Client: The target is a DUF3783 domain-containing protein from Megamonas.

Target sequence: MKKNIQEMILLYNFTDELRLMEIKTLLEAMKIKVITVDKEEHYQKIGYLFGLKGFNKVQPTNEEVLNFEYELMMFHNFTKPRLDNVLKAMREKNLQVPICKAVVTTFNRFWSIARVCHALEKEHLAMQKQDA

Starting minibinder: GLEELKKEVKELLKKLEKDEISFAQVIDSMYSMLKSIKTKEDRIKLYIFMRKELKKVEPPEDKSYFGFYAVVEMEDN

Predicted complex (target, then binder):
């Protein structure tokens, strides 16, 4: 068994419990580690949530819980073909792919999940205006 | 200049398609390119170009996108 690379997916703001369970089941069947994050942990760093070296748990902040309306799906340690296979597998099971997706990078691993959500929402709204 | 950065974007995506670099490395590089541009106008032009090129490598059935947060950085100036 090779243990050098563990594909990981973080799921945040999935409010439909049945949908969340179906997605987790699919991902775990593909040997992907699934990280589900409670809405109240919005202040926590992406790097800590993914268990990356050098990240410690931070204390709760006065930052308000973001009213982020979208589901968030973050990918770590994926090749492009493997990432595409996850999206294809979801579509084949009639599981709608979340609109907001990101990969863990050298810069966003230092951000709180709330900051990632904020940035993705702004990007999504900007892309909608460009298409209008 | 801007045209040279557009060439670099296309080269990054060619390497991605050949599996020579990861998607995370592409996003890191694109983010760094955007931060290197001093004018907001040129930064927005490059961002739009990057999104257009990224759509070519994303699954065609997928109307979503992978965020790389350039809009937030441009507005926080």
């Amino acid at each position: 068994m090779k243990k050098n690379i563990q594909e990981m997916i973080l799921l945040y703001n999935f409010t439909d419990e049945l949908r969340l369970m179906e997605i987790k089941t699919l991902l775990e069947a593909m040997k992907i580690k699934v990280i589900t994050v409670d809405k109240e942990e919005h202040y926590q760093k992406i790097g800590y949530l993914f268990g990356l070296k050098g990240f410690n748990k931070v204390q709760p902040t006065n930052e308000e819980v973001l009213n982020f309306e979208y589901e968030l799906m973050m990918f770590h340690n994926f090749t492009k073909p493997r990432l595409d296979n996850v999206l294809k597998a979801m579509r084949e099971k009639n599981l709608q792919v979340p609109i907001c997706k990101a990969v863990v990078t050298t810069f966003n691993r230092f951000w709180s999940i709330a900051r990632v959500c904020h940035a993705l929402e702004k990007e999504h709204l900007a892309m909608q205006k460009q298409d209008a | 200049g801007l045209e040279e950065l557009k060439k670099e974007v296309k080269e990054l995506l060619k390497k991605l398609e050949k599996d020579e670099i990861s998607f995370a490395q592409v996003i890191d590089s694109m983010y760094s390119m955007l931060k290197s541009i001093k004018t907001k106008e040129d930064r927005i032009k490059l961002y739009i170009f990057m999104r257009k090129e990224l759509k070519k490598v994303e699954p065609p059935e997928d109307k979503s996108y992978f965020g790389f947060y350039a809009v937030v950085e441009m507005e926080d100036n």

All structures and binding effects here are computed predictions, not measurements.

With this binder as the template, what does L16→G/F66→Y do?

Consultant: The modelled interface deteriorates sharply. Binder loop residue F66 sits in a largely hydrophobic pocket formed by target F75, L83, L87 and K101 through V103. Tyrosine keeps only part of that packing and hydrogen-bonds to target D84, perhaps because its hydroxyl resists burial. Glycine in helix 1 also gives up most of the contact with target K80, so either change could be responsible.

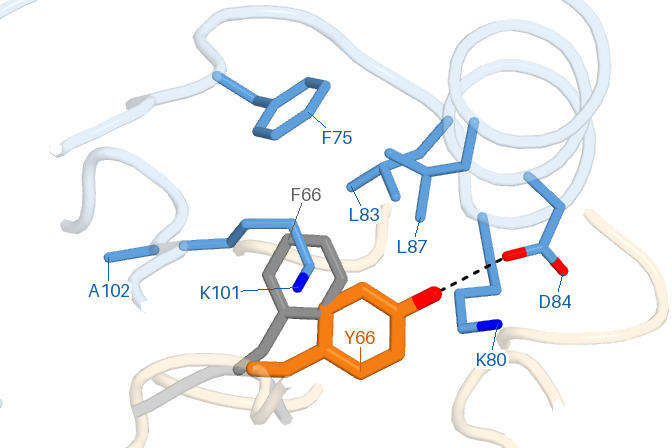
F66→Y near target F75, L83 and D84, with the old side chain gray, the new one orange and target residues blue. These views use one predicted model apiece and draw its polar contacts as dashes; some don't hold up in repeat predictions, and the text doesn't count them.

Client: What about D28→V/F66→S?

Consultant: Predicted affinity is much lower, and the binder has no reliable placement. Valine in helix 2 cannot reproduce the aspartate's hydrogen bonds to target T106, and serine is probably too small and polar for the pocket.

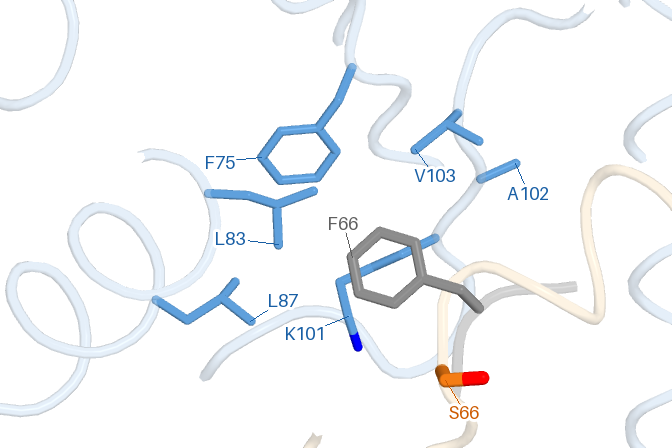
F66→S laid onto the template's pose, near target F75, L83 and L87.

Client: And D28→M/Y65→H/V71→D?

Consultant: This is predicted to be very damaging. Methionine still touches target T105 and T106 but loses the hydrogen bonds. Loop residue 65 moves from target M127 to H124. In helix 4, aspartate replaces a valine that lies against target E123 and contacts K122 instead, possibly avoiding a like charge.

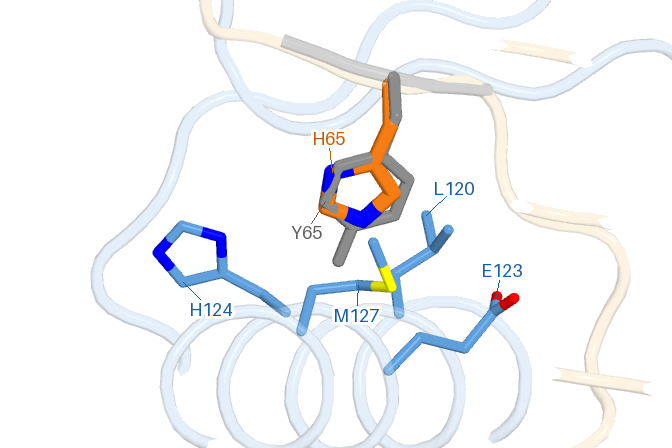
Y65→H beside target H124 and M127.

Client: How does L16→H/E58→K/E75→D fare?

Consultant: By the model, it is far less likely to bind. No dependable pose emerges, so explanations are tentative. Histidine may disturb the packing against target K80, lysine brings positive charge near that same residue, and the shorter aspartate may miss the salt bridge to target K122.

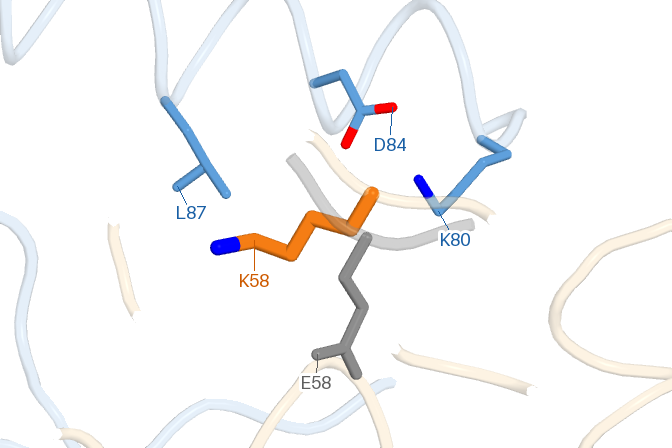
E58→K near target K80, D84 and L87.

Client: What happens with Y31→K/I48→V/G67→A?

Consultant: The modelled interface deteriorates. Lysine preserves contact with target F107, but the shorter valine in helix 3 hardly reaches target Q130. Alanine loses glycine's backbone hydrogen bond to target K101, suggesting that the loop sits differently.

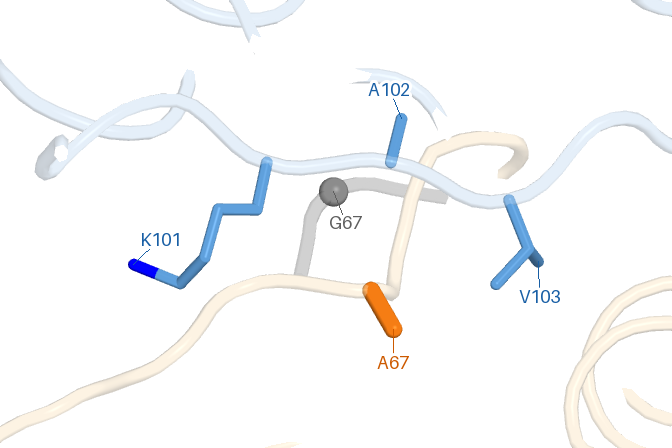
G67→A near target K101 and A102, with the old binder laid onto the new pose.

Client: What about A24→F/F66→Q?

Consultant: Predicted affinity is far lower, with no convincing binding arrangement. Glutamine offers a polar amide to the greasy pocket, while phenylalanine in helix 2 may crowd target V103 through T105, which alanine only grazes.

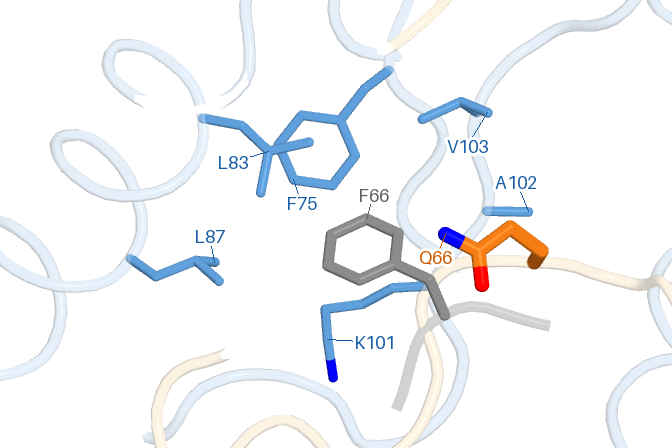
F66→Q with target F75, L83, L87 and V103.

Client: And D28→V/R51→V/F66→S?

Consultant: This variant is much less likely to bind, by the model, and its placement is uncertain. It repeats an earlier unfavorable pair and also shortens the helix 3 arginine that rests on target M127. That extra change brings no rescue, though its own effect cannot be separated.

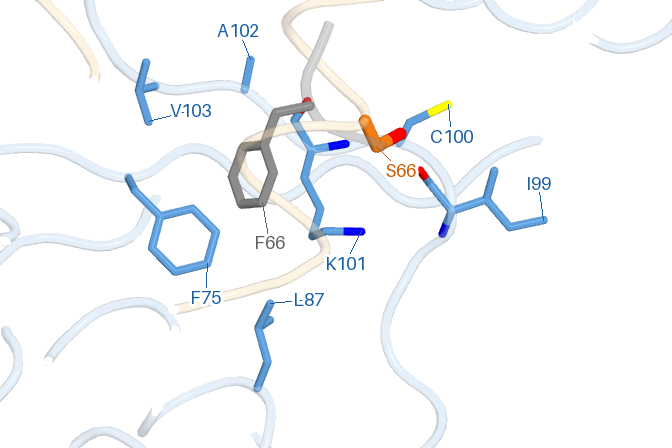
F66→S superimposed on the template's pose, beside target F75, L87 and K101.

Client: What does D28→A/F66→L/E73→D do?

Consultant: It is predicted to be damaging. Leucine is hydrophobic, yet loses the pocket packing, hinting that ring size or shape matters. However, alanine also removes the hydrogen bonds to target T106, and the shorter acid in helix 4 loses its salt bridge to target R115.

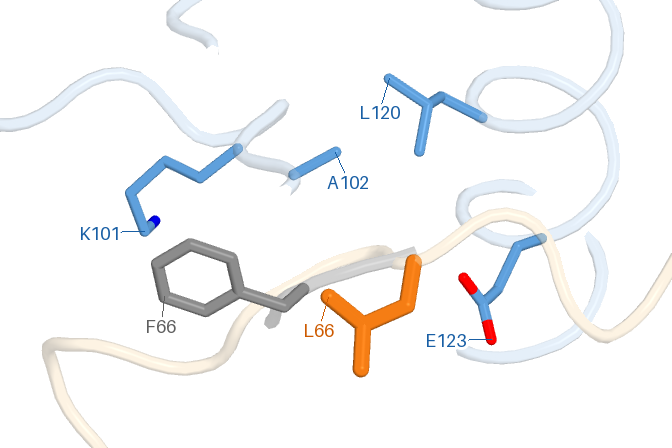
F66→L near target K101, A102 and E123, with the old binder laid onto the new pose.

Client: How about I27→E/G67→H/F68→H?

Consultant: Predicted affinity is lower. Both loop histidines retain their backbone hydrogen bonds, and H67 adds packing against target L120, E123 and H124. Glutamate in helix 2 loses target F107 and places a charge against target V103. The cost of shielding that charge from water may outweigh the added contacts.

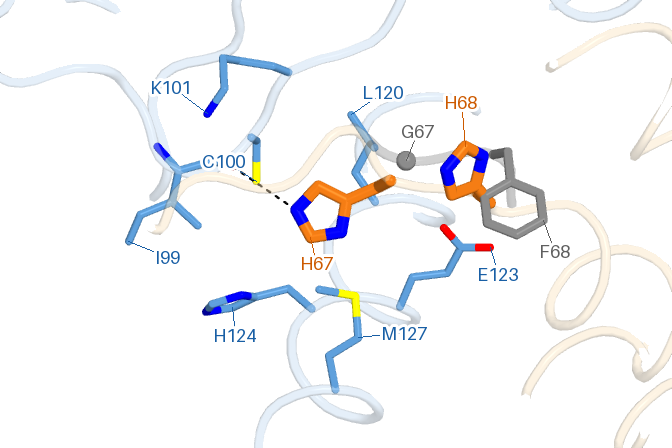
G67→H/F68→H among target K101, L120, E123 and H124.

Client: And R51→M/G67→R/F68→N?

Consultant: Here the modelled interface deteriorates. Methionine maintains contact with target M127, but positions 67 and 68 lose their backbone hydrogen bonds to target K101 and E123. The new side chains may pull the loop out of alignment.

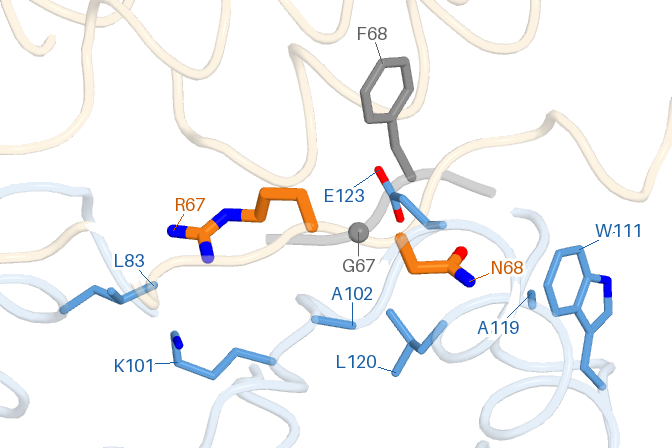
G67→R/F68→N near target K101, L120 and E123.

Client: What comes of Y31→R/D62→E/S64→E?

Consultant: These changes are predicted to be tolerated, with no clear gain, so the template stays. Arginine still lies against target F107. The pose shifts, loop residue 62 switches its salt bridge from target K101 to R91, and residue 64 loses its hydrogen bond to K101. Gains and losses may roughly cancel.

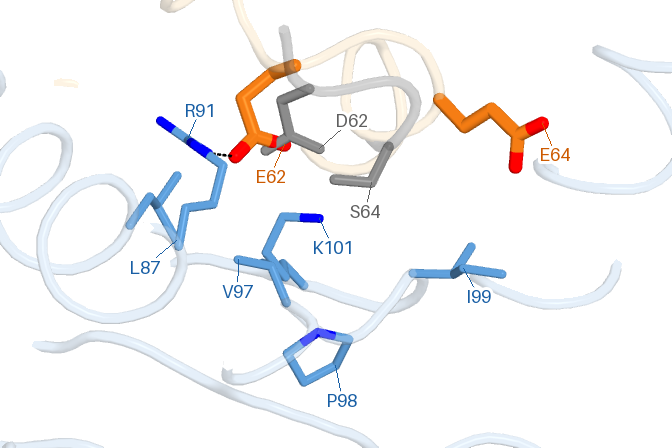
D62→E/S64→E beside target L87, R91 and K101.

Client: What about A24→L/I27→R?

Consultant: By the model, binding is far less likely, and no trustworthy pose results. Binder I27 normally covers target V103, T105 and F107. A long, charged arginine, with added bulk one helical turn away, probably fits that surface poorly.

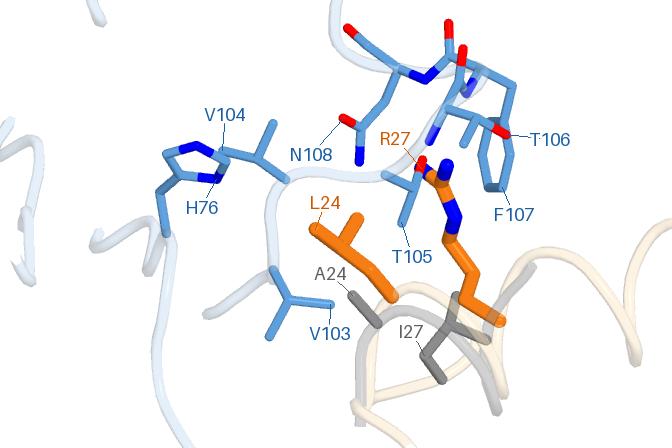
A24→L/I27→R laid onto the template's pose, near target V103, T105 and F107.

Client: How does F66→A/A70→P turn out?

Consultant: Predicted affinity is lower. Alanine vacates the pocket, and in a shifted pose binder F68 reaches target F75 and L83 while losing its backbone bond to target E123. This looks like incomplete compensation. Proline in helix 4 only brushes E123.

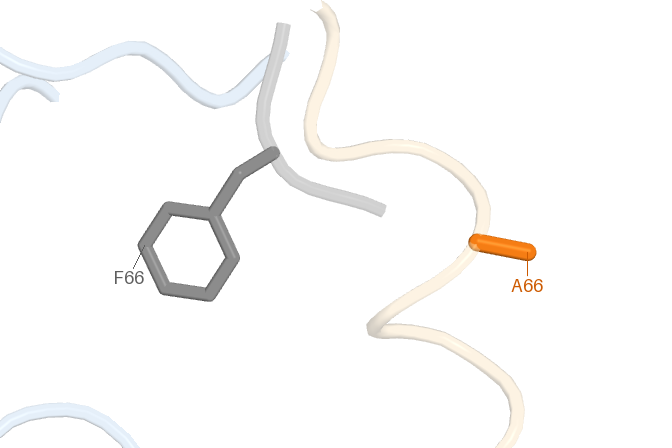
F66→A with the old binder laid onto the new pose and no target residue close enough to draw.

Client: And L16→F/Y65→I/Y69→F?

Consultant: The combination is predicted to be damaging. Binder F16 still meets target K80, but isoleucine loses target M127. In helix 4, F69 keeps the tyrosine's broad packing but lacks the hydroxyl to bond with target N108. Either loss could matter.

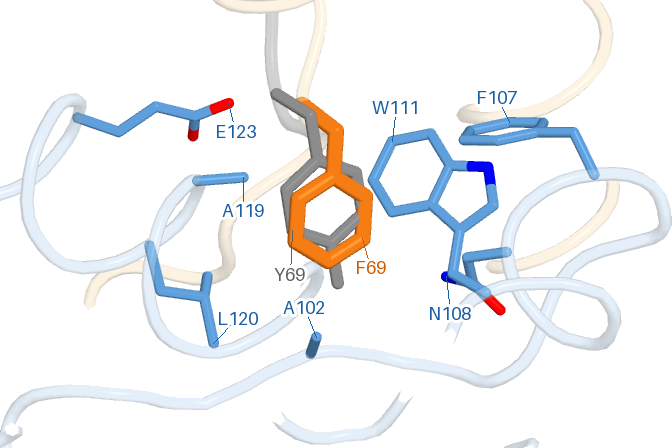
Y69→F among target F107, N108, W111 and L120.

Client: What does F23→L/G67→S/A70→P do?

Consultant: The modelled interface improves, and this variant becomes the template. Leucine in helix 2 keeps target V103 and trades K80 for L83. Serine preserves the backbone pairing with target K101, adds hydrogen bonds to that backbone and to target E123, and touches L120. Its small hydroxyl group seems to suit these polar partners. Proline now rests against target A119, K122 and E123, where alanine has no stable contact. Proline also appears in an unfavorable variant, and none of these changes can be credited alone.

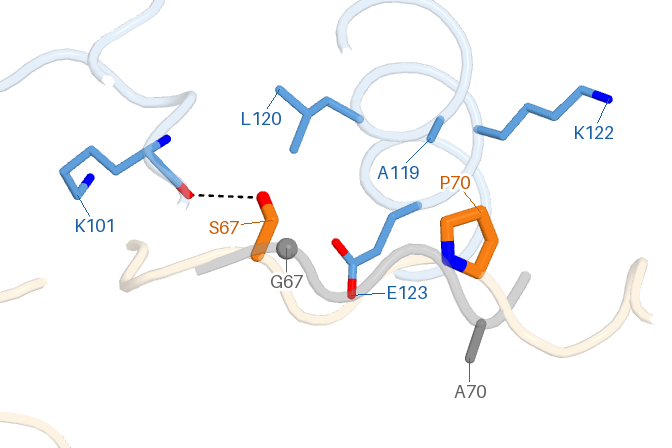
G67→S/A70→P beside target K101, A119 and E123.

Client: On that template, what about K63→F/S64→I?

Consultant: Predicted affinity is much higher, so both loop changes join the template. Lysine has no lasting target contact, whereas phenylalanine lies against target M127 and bonds through its backbone to K101. Isoleucine exchanges serine's hydrogen bonds for packing against target L83, K101 and A102, part of the pocket originally held by binder F66. Covering these nonpolar surfaces plausibly drives the gain.

The pose also shifts: binder Y65 pairs its backbone with target K101, and binder K55 forms a salt bridge with target D131. The benefit may therefore extend beyond the two new side chains.

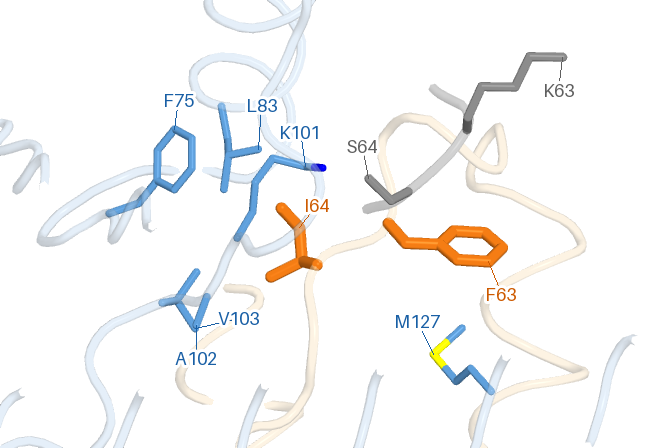
K63→F/S64→I near target L83, K101 and M127, with the old binder laid onto the new pose.

Client: How does I27→L/F68→D compare?

Consultant: It is predicted to be severely damaging. Leucine, branched differently from isoleucine, loses the close fit against target T105 and F107, while aspartate scarcely reaches F107. Both changes thus withdraw packing from the same aromatic ring, and new contacts between binder Y47 and target E123 apparently cannot compensate.

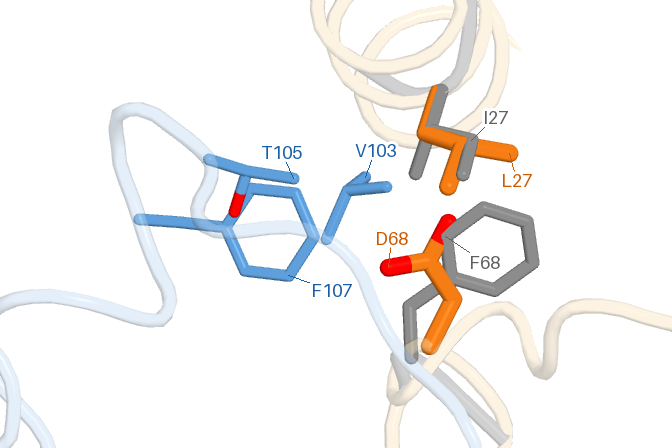
I27→L/F68→D with target V103, T105 and F107.

Client: And D28→E/F63→K?

Consultant: The modelled interface deteriorates greatly. Glutamate keeps the hydrogen bond to the backbone of target T106 but loses the one to its side chain, suggesting that length matters as well as charge. Restoring lysine removes position 63's contacts with target M127 and K101, and the salt bridge to target D131 disappears too.

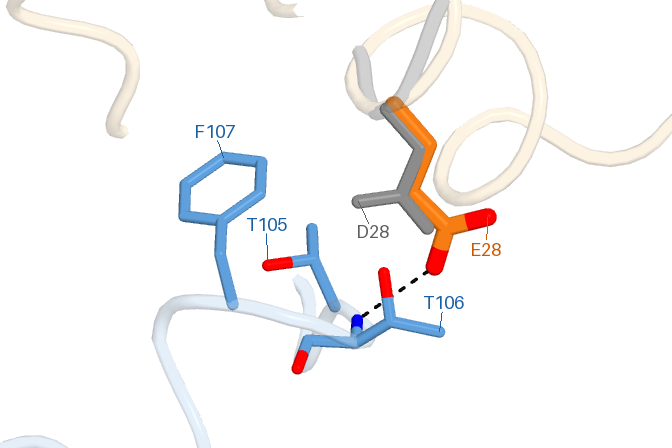
D28→E beside target T105, T106 and F107.

Client: Which design is best overall?

Consultant: The template carrying F23→L/K63→F/S64→I/G67→S/A70→P. Its predicted affinity is much higher than the starting binder's, and its interface is modelled with confidence.

Final sequence: GLEELKKEVKELLKKLEKDEISLAQVIDSMYSMLKSIKTKEDRIKLYIFMRKELKKVEPPEDFIYFSFYPVVEMEDN

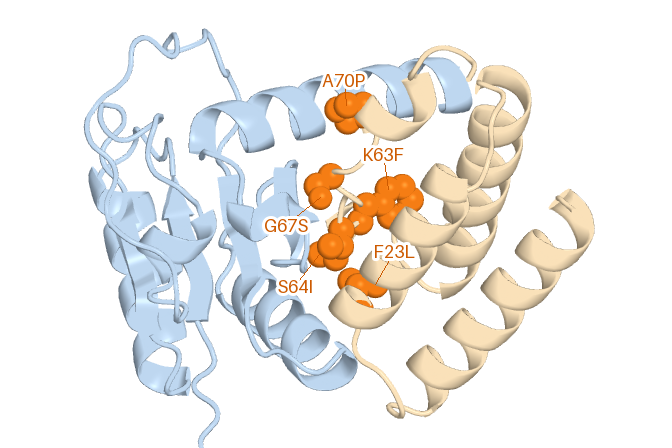
The whole final complex, with the target pale blue, the binder pale orange and side chains that differ from the start as orange spheres.

Client: So what does this target want from a binder?

Consultant: The predictions favor a loop that combines hydrophobic packing with backbone hydrogen bonds to target K101. Aromatic F63 covers target M127, branched I64 meets target L83 and A102, and Y65 lies against target L120, H124 and M127. Small, polar S67 bonds to target N108 and E123, while P70 touches target A119.

Around target T105 through F107, they favor nonpolar I27 and F68 on the binder, plus the short acid D28 to bond with both the backbone and side chain of target T106. Binder F66 is worth retaining because every variant replacing it fares worse, although its role in the final pose is a backbone bond to target E123.

The predictions argue against charge at binder positions 27 and 68, bulk at 24 and 67, and leaving the pocket around target L83 unfilled. Because the changes always come in groups, these preferences for individual positions remain inferences.